The starting design was a 71-residue minibinder that laid two helices against a diphosphoinositol-polyphosphate diphosphatase from Parabasalia. All structures and binding outcomes described here were computed, and none was measured.

Target sequence: MTSYFSQANPEELLVPPVNFSLVAKGIYRGSYPNQRNFSFLRHLGLKTILFLCPEDYSQSNQEFLDANNIKLIRVPMEGNKEPFKIIPTELMNEAMCHLADRRSHPIYIHCNKGKHRTGSVVGCLRKIQQWTLTSIFEEYRRFTGTKARQIDEQFIELYNPPVQKLPHEYLPECLAHLK

Starting design: SELSREELNKILDEMLQTLEDRLQTLFDAINAIEESGDAGSEEGKRIMKILSAMIYILFAIWHFLDGLRQQ

From the first helix, Glu20 and Gln24 met a target strand at Leu22 and Ser21, Phe27 lay against the target's Pro16, Phe20 and Phe40, and Glu34 paired with its Arg36. From the second, Ser52, Ile55 and Tyr56 gathered around a target loop at Leu14, while Phe59 rested on the target's Tyr4, Phe40 and Leu44. The binder's Lys49 and Asp66 formed salt bridges with target Glu11 and Lys25, respectively.

## Mutant 1: Q24W and Q70I

The binder's Gln24 hydrogen-bonded to target Ser21 and the backbone of target Phe20, while its Gln70 grazed target Lys25. According to the prediction, the Q24W/Q70I mutant bound far worse than the starting design, which remained the running best. No reliable pose emerged. A bulky indole may have been unable to reproduce glutamine's hydrogen bonds, although the substitutions were not separated.

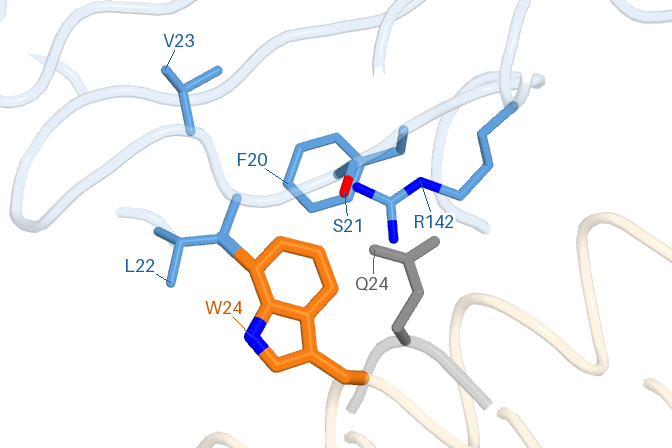
Q24W beside target Phe20, Ser21 and Leu22, with the old side chain gray, the new one orange and target residues blue. Here and below, any dashes link polar atoms that lie close in one sampled model; a bond that most other predictions lack is treated as absent in the text.

## Mutant 2: G40D

Gly40, in a binder loop, had no lasting contact with the target. The G40D mutant was predicted to perform on par with the running best and was not kept. Aspartate also stayed clear of the target, which probably explained the indifference despite some shifts in packing elsewhere.

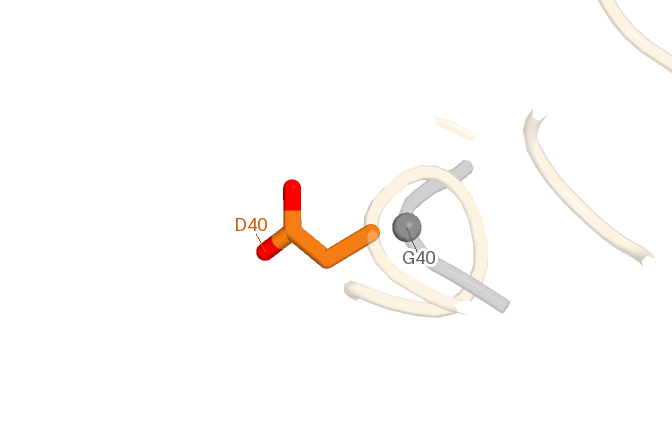
G40D, with no target residue near enough to be drawn.

## Mutant 3: W62Y and R69K

On the second helix, Trp62 made no steady contact, and Arg69 only brushed target Glu173. Carrying W62Y and R69K, the binder was predicted to be stronger and became the running best. Lys69 formed a salt bridge with Glu173, despite lying near the like-charged target Lys25, which the binder's Tyr62 now grazed. The new charge pair was a plausible cause, but neither substitution was tested alone.

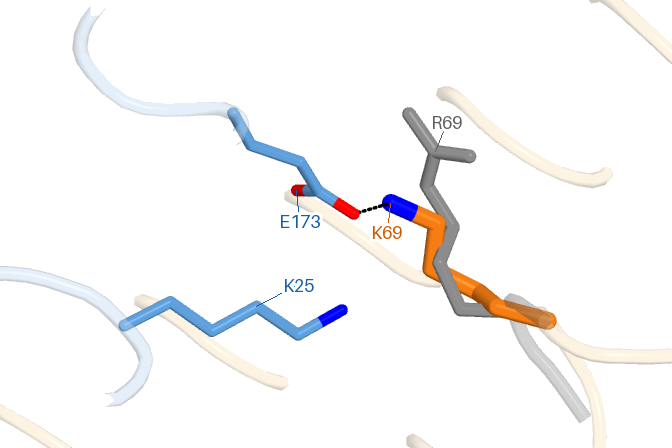
R69K with target Lys25 and Glu173, the old binder laid onto the new pose.

## Mutant 4: F27W and H63R

The binder's Phe27 sat against target Pro16, Phe20, Leu22 and Phe40, and its His63 against target Tyr4. The F27W/H63R mutant showed greatly improved predicted binding, and both substitutions were carried forward. Trp27 kept the contacts with Pro16, Phe20 and Phe40, whereas Arg63 merely skimmed target His43. The larger ring may have filled this hydrophobic patch better, although arginine's share could not be separated.

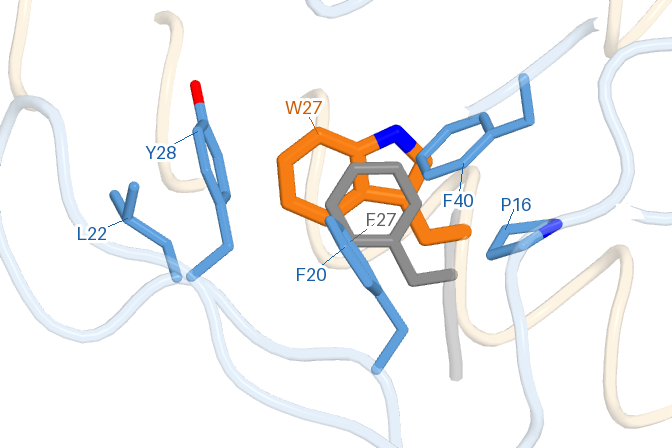
F27W among target Pro16, Phe20, Leu22, Tyr28 and Phe40.

## Mutant 5: W27V and F59V

The binder's Trp27 covered target Pro16, Phe20 and Phe40, while its Phe59 leaned on target His43 and Leu44. Carrying W27V and F59V, the binder bound worse than the running best in the model and was set aside. Val59 kept the same partners, but Val27 fell short of Phe40, and the binder lost packing on target Leu14 and Val15. Shrinking both aromatics probably left the interface underfilled.

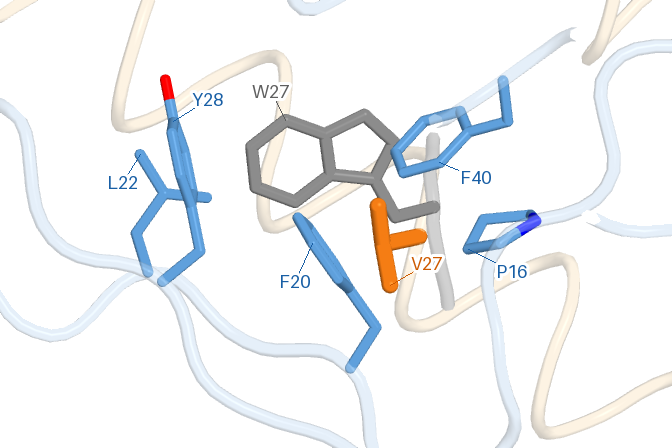
W27V with target Pro16, Phe20, Leu22, Tyr28 and Phe40.

## Mutant 6: K45L

Lys45, on the second helix, had no stable partner on the target. K45L was predicted to make the binder tighter, and this mutant became the running best. Leu45 packed against target Leu13. Since this was the only substitution, the gain likely came from replacing a flexible, charged side chain with one able to cover a hydrophobic loop residue.

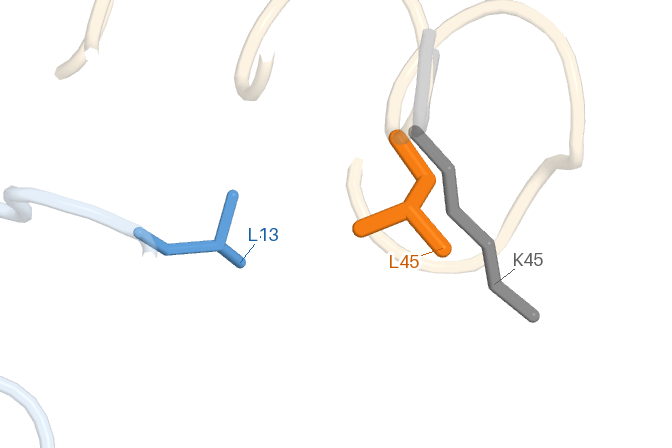
K45L beside target Leu13.

## Mutant 7: E20L and S52T

The binder's Glu20 rested on target Leu22, while its Ser52 nestled against target Leu13 and Leu14 and hydrogen-bonded to the latter's backbone. According to the prediction, the E20L/S52T mutant bound far worse than the running best and was dropped. It could not be placed with confidence. Threonine's extra methyl might have crowded the loop, but losing the glutamate could equally have been responsible.

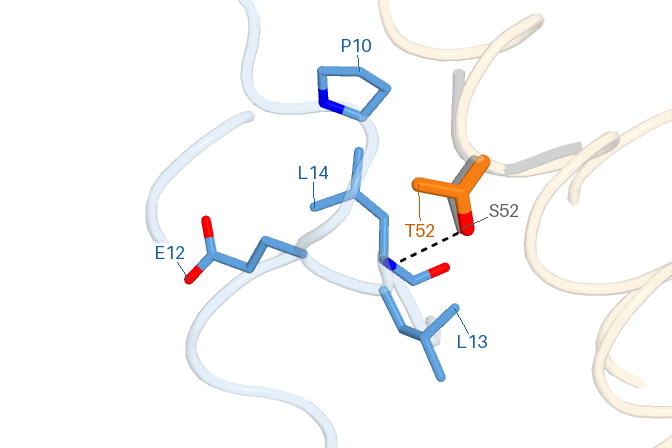
S52T near target Pro10, Glu12, Leu13 and Leu14.

## Mutant 8: E20Q

E20Q removed the charge from the binder's Glu20, which lay against target Leu22, while preserving its size. The mutant's computed performance fell far below that of the running best, which stood. Gln20 still touched Leu22, although the binder's Gln24 lost its hydrogen bond to that residue's backbone. The carboxylate therefore appeared to matter, perhaps through attraction to nearby target Lys25, but no such salt bridge was seen and the contacts did not fully explain the loss.

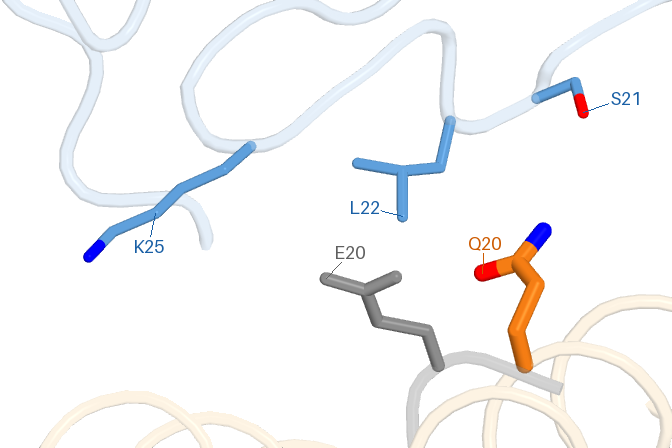
E20Q with target Ser21, Leu22 and Lys25.

## Mutant 9: E20L and K49G

Here the binder's Glu20, on target Leu22, was replaced together with its Lys49, which paired with target Glu11 and packed on target Leu13. Carrying E20L and K49G, the binder was expected to be far weaker than the running best and was discarded. No dependable pose was found. Glycine removed the lysine's contacts and may have destabilized the helix, but losing the acid at position 20 had already proved costly by itself.

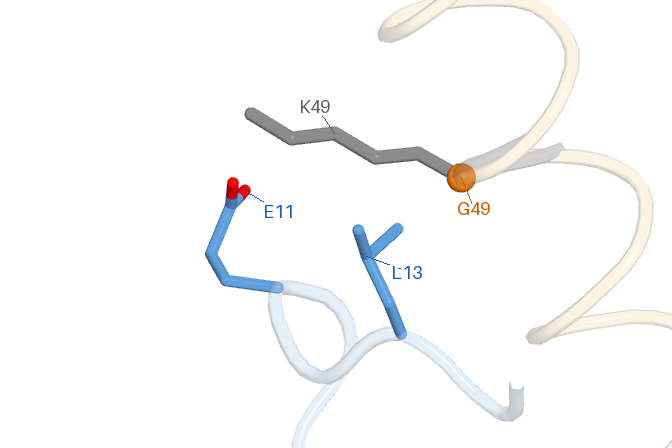
K49G with target Glu11 and Leu13, the mutant laid onto the earlier design's pose.

## Mutant 10: Q24F and I55Y

The binder's Gln24 hydrogen-bonded to target Ser21 and the backbones of target Phe20 and Leu22, and its Ile55 touched target Leu14. The Q24F/I55Y mutant showed sharply reduced predicted binding and was not retained. Its placement was uncertain. As with Q24W, an aromatic ring may have disrupted a polar anchor on the strand, although crowding by Tyr55 could not be excluded.

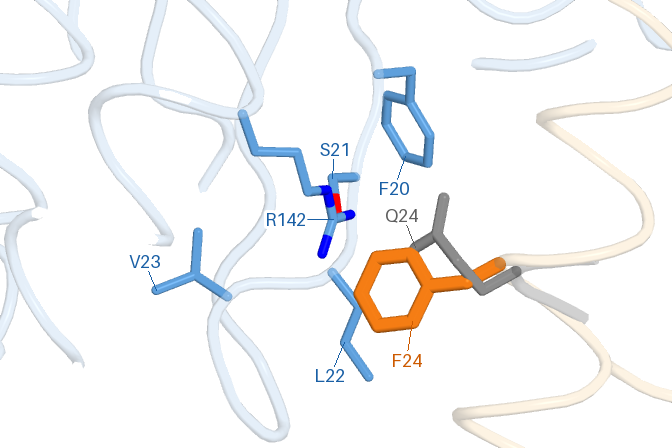
Q24F near target Phe20, Ser21 and Leu22, the mutant laid onto the earlier design's pose.

## Mutant 11: I30M and R63E

The binder's Ile30 packed on target Val15 and Pro16, while its Arg63 lightly touched target Tyr4 and His43. Carrying I30M and R63E, the binder was modelled to bind far worse, leaving the running best unchanged. Met30 kept the same partners and Glu63 settled on Tyr4, but the binder's Leu45 lost target Leu13. The charge reversal may have contributed, though the contacts did not single out either substitution.

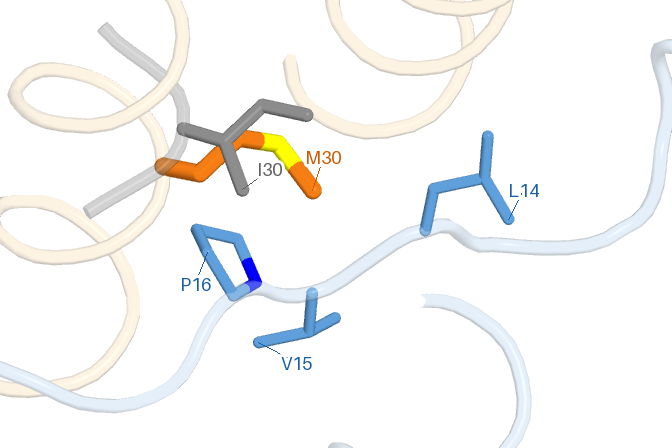
I30M with target Leu14, Val15 and Pro16.

## Mutant 12: R63F

R63F alone replaced the binder arginine that skirted target Tyr4 and His43. It was predicted to make the binder far looser than the running best and was rejected. Phe63 made only glancing contact with target His43 and Leu44, which did little to explain the drop. Together with R63E, the result suggested that arginine's positive charge or long polar side chain mattered more than its sparse contacts implied.

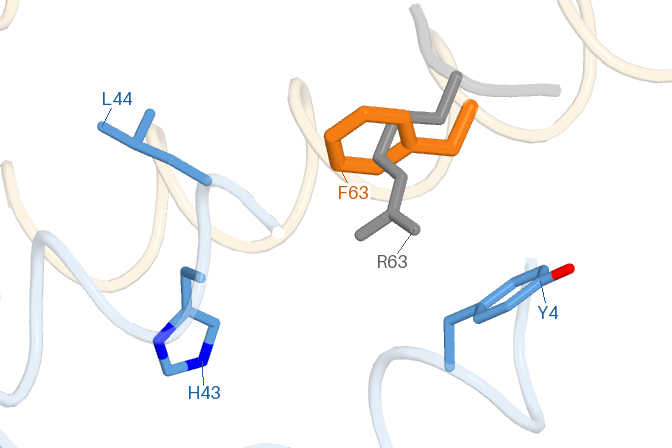
R63F near target Tyr4, His43 and Leu44.

## Mutant 13: W27F and N31D

The binder's Trp27 lay against target Pro16, Phe20, Tyr28 and Phe40, and its Asn31 hydrogen-bonded to the Pro16 backbone. According to the prediction, the W27F/N31D mutant bound far worse, so the running best stayed. Phe27 reached target Leu22 instead of Tyr28, Asp31 bonded to the backbone of target Asn19, and packing on target Val15 was lost. The smaller ring, a charge beside a hydrophobic loop, or both may have been responsible.

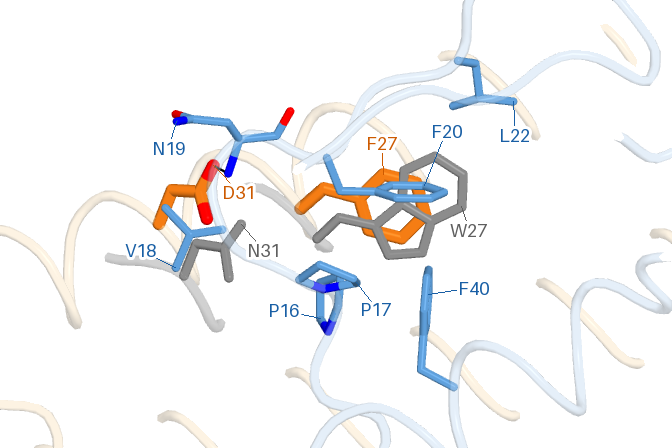
W27F and N31D with target Pro16 through Phe20, Leu22 and Phe40.

## Mutant 14: N31M and Y56R

The binder's Asn31 bonded to the backbone of target Pro16, and its Tyr56 rested on target Ala8 and His43. The N31M/Y56R mutant was predicted to outperform the running best and replaced it. Met31 spread over target Pro16, Val18 and Phe20, while Arg56 hydrogen-bonded to the backbone of target Glu12 and packed on target Leu14. Either could have helped, methionine by burying nonpolar surface and arginine by reaching a loop carbonyl.

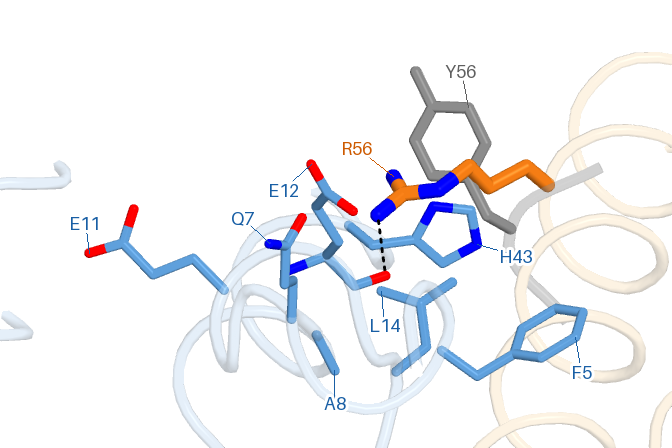
Y56R among target Ala8, Glu11, Glu12, Leu14 and His43.

## Mutant 15: K49R and Q70N

The binder's Lys49 now packed on target Leu13, and its Gln70 hydrogen-bonded to target Glu173. Carrying K49R and Q70N, the binder was predicted to be about as strong as the running best, which was retained. Arg49 preserved the packing, presumably through its similarly long aliphatic stem. The shorter Asn70 only grazed Glu173, suggesting that the hydrogen bond was dispensable.

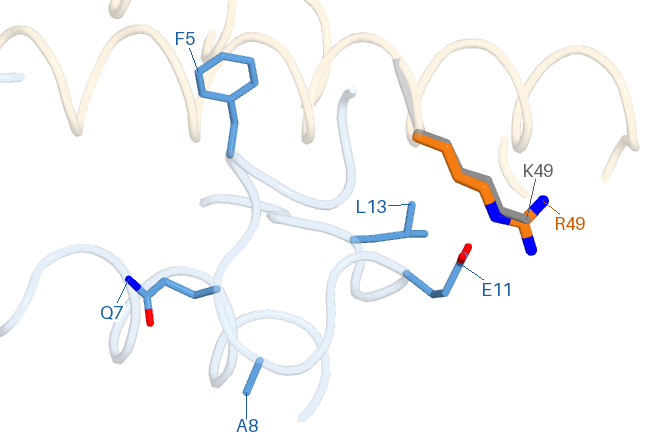
K49R near target Ala8, Glu11 and Leu13.

## Mutant 16: E35R

Glu35, on the first helix, made marginal contact with target Val18. The E35R mutant showed essentially unchanged predicted binding and was not adopted. Arg35 found no steady partner, so the position probably lay too far toward the edge for its charge to matter.

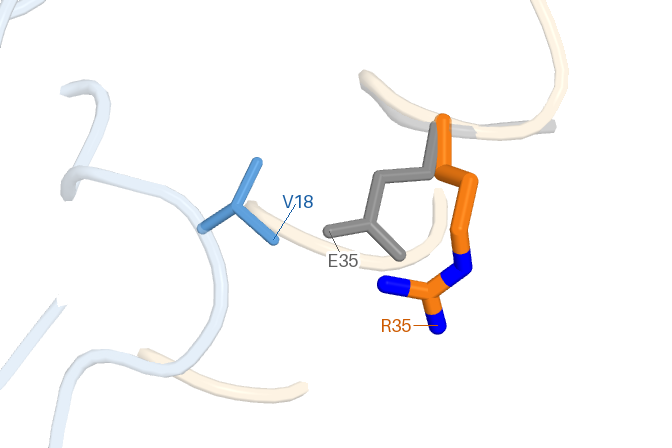
E35R near target Val18.

## Mutant 17: E35Q and G44N

The binder's Glu35 brushed target Val18, while Gly44 on the second helix had no persistent contact. Carrying E35Q and G44N, the binder bound much like the running best in the calculation and did not displace it. Gln35 still brushed Val18 and Asn44 gained no partner, consistent with both positions being peripheral.

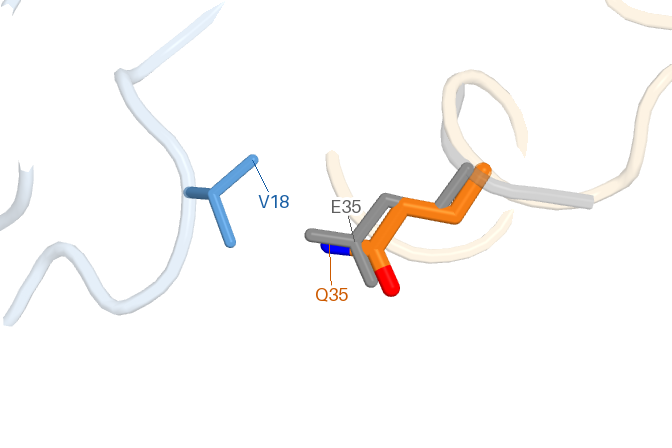
E35Q near target Val18.

## Mutant 18: E34R and Y62H

The binder's Glu34 packed on target Val15 and formed a salt bridge with target Arg36, while its Tyr62 grazed target Lys25. E34R with Y62H was predicted to make the binder far looser, and the pair was not kept. Arg34 gained a hydrogen bond to the backbone of target Pro16 but placed a positive charge beside Arg36, and His62 made no steady contact. Exchanging attraction for repulsion was the likeliest cause, though it was not isolated.

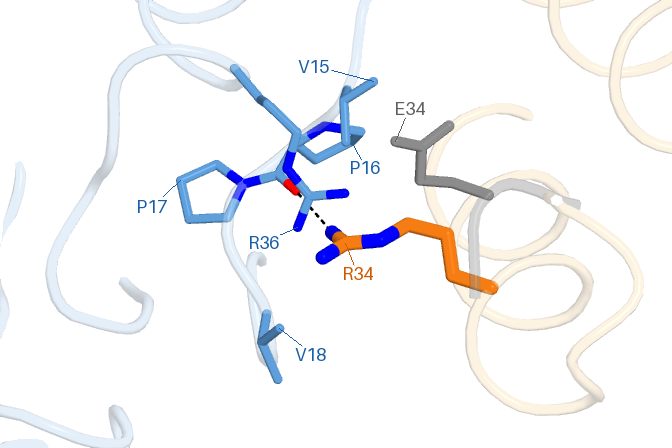
E34R with target Val15, Pro16, Pro17, Val18 and Arg36.

## The final design and what the target favored

The best design overall was mutant 14, carrying F27W, N31M, K45L, Y56R, W62Y, H63R and R69K. Its interface was modelled with confidence, and it was predicted to bind far better than the starting design.

Final design: SELSREELNKILDEMLQTLEDRLQTLWDAIMAIEESGDAGSEEGLRIMKILSAMIRILFAIYRFLDGLKQQ

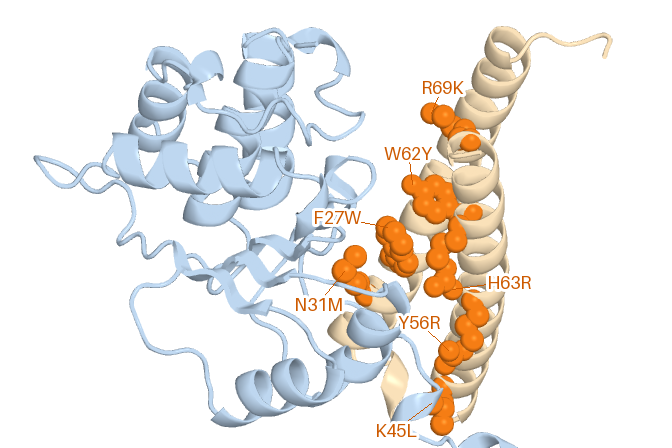
The whole final complex, with the target pale blue, the binder pale orange and side chains that differ from the start as orange spheres.

The predictions favored broad hydrophobic coverage of the target's loop from Leu13 to Phe20 and its neighboring helix. On the binder, this meant a large aromatic at position 27, best served by tryptophan, flanked by Ile30 and Met31, with Leu45 over target Leu13 and Ile55 and Phe59 against target His43. Polar anchors accompanied this packing: Gln24 on the target strand, and the small Ser52 and long Arg56 on the loop backbone. Of these choices, only Leu45 was tested alone.

The favored charges on the binder were Glu34 opposite target Arg36, Asp66 opposite target Lys25, and Lys69 opposite target Glu173. Single substitutions also supported keeping Glu20 and Arg63, although their contacts did not reveal why. Binder positions 35, 40 and 44 tolerated the changes tried, and position 49 accepted lysine or arginine. The predictions argued against removing either charge at 20 or 63 and, from paired substitutions, against aromatics at 24, smaller side chains at 27 and a positive charge facing target Arg36.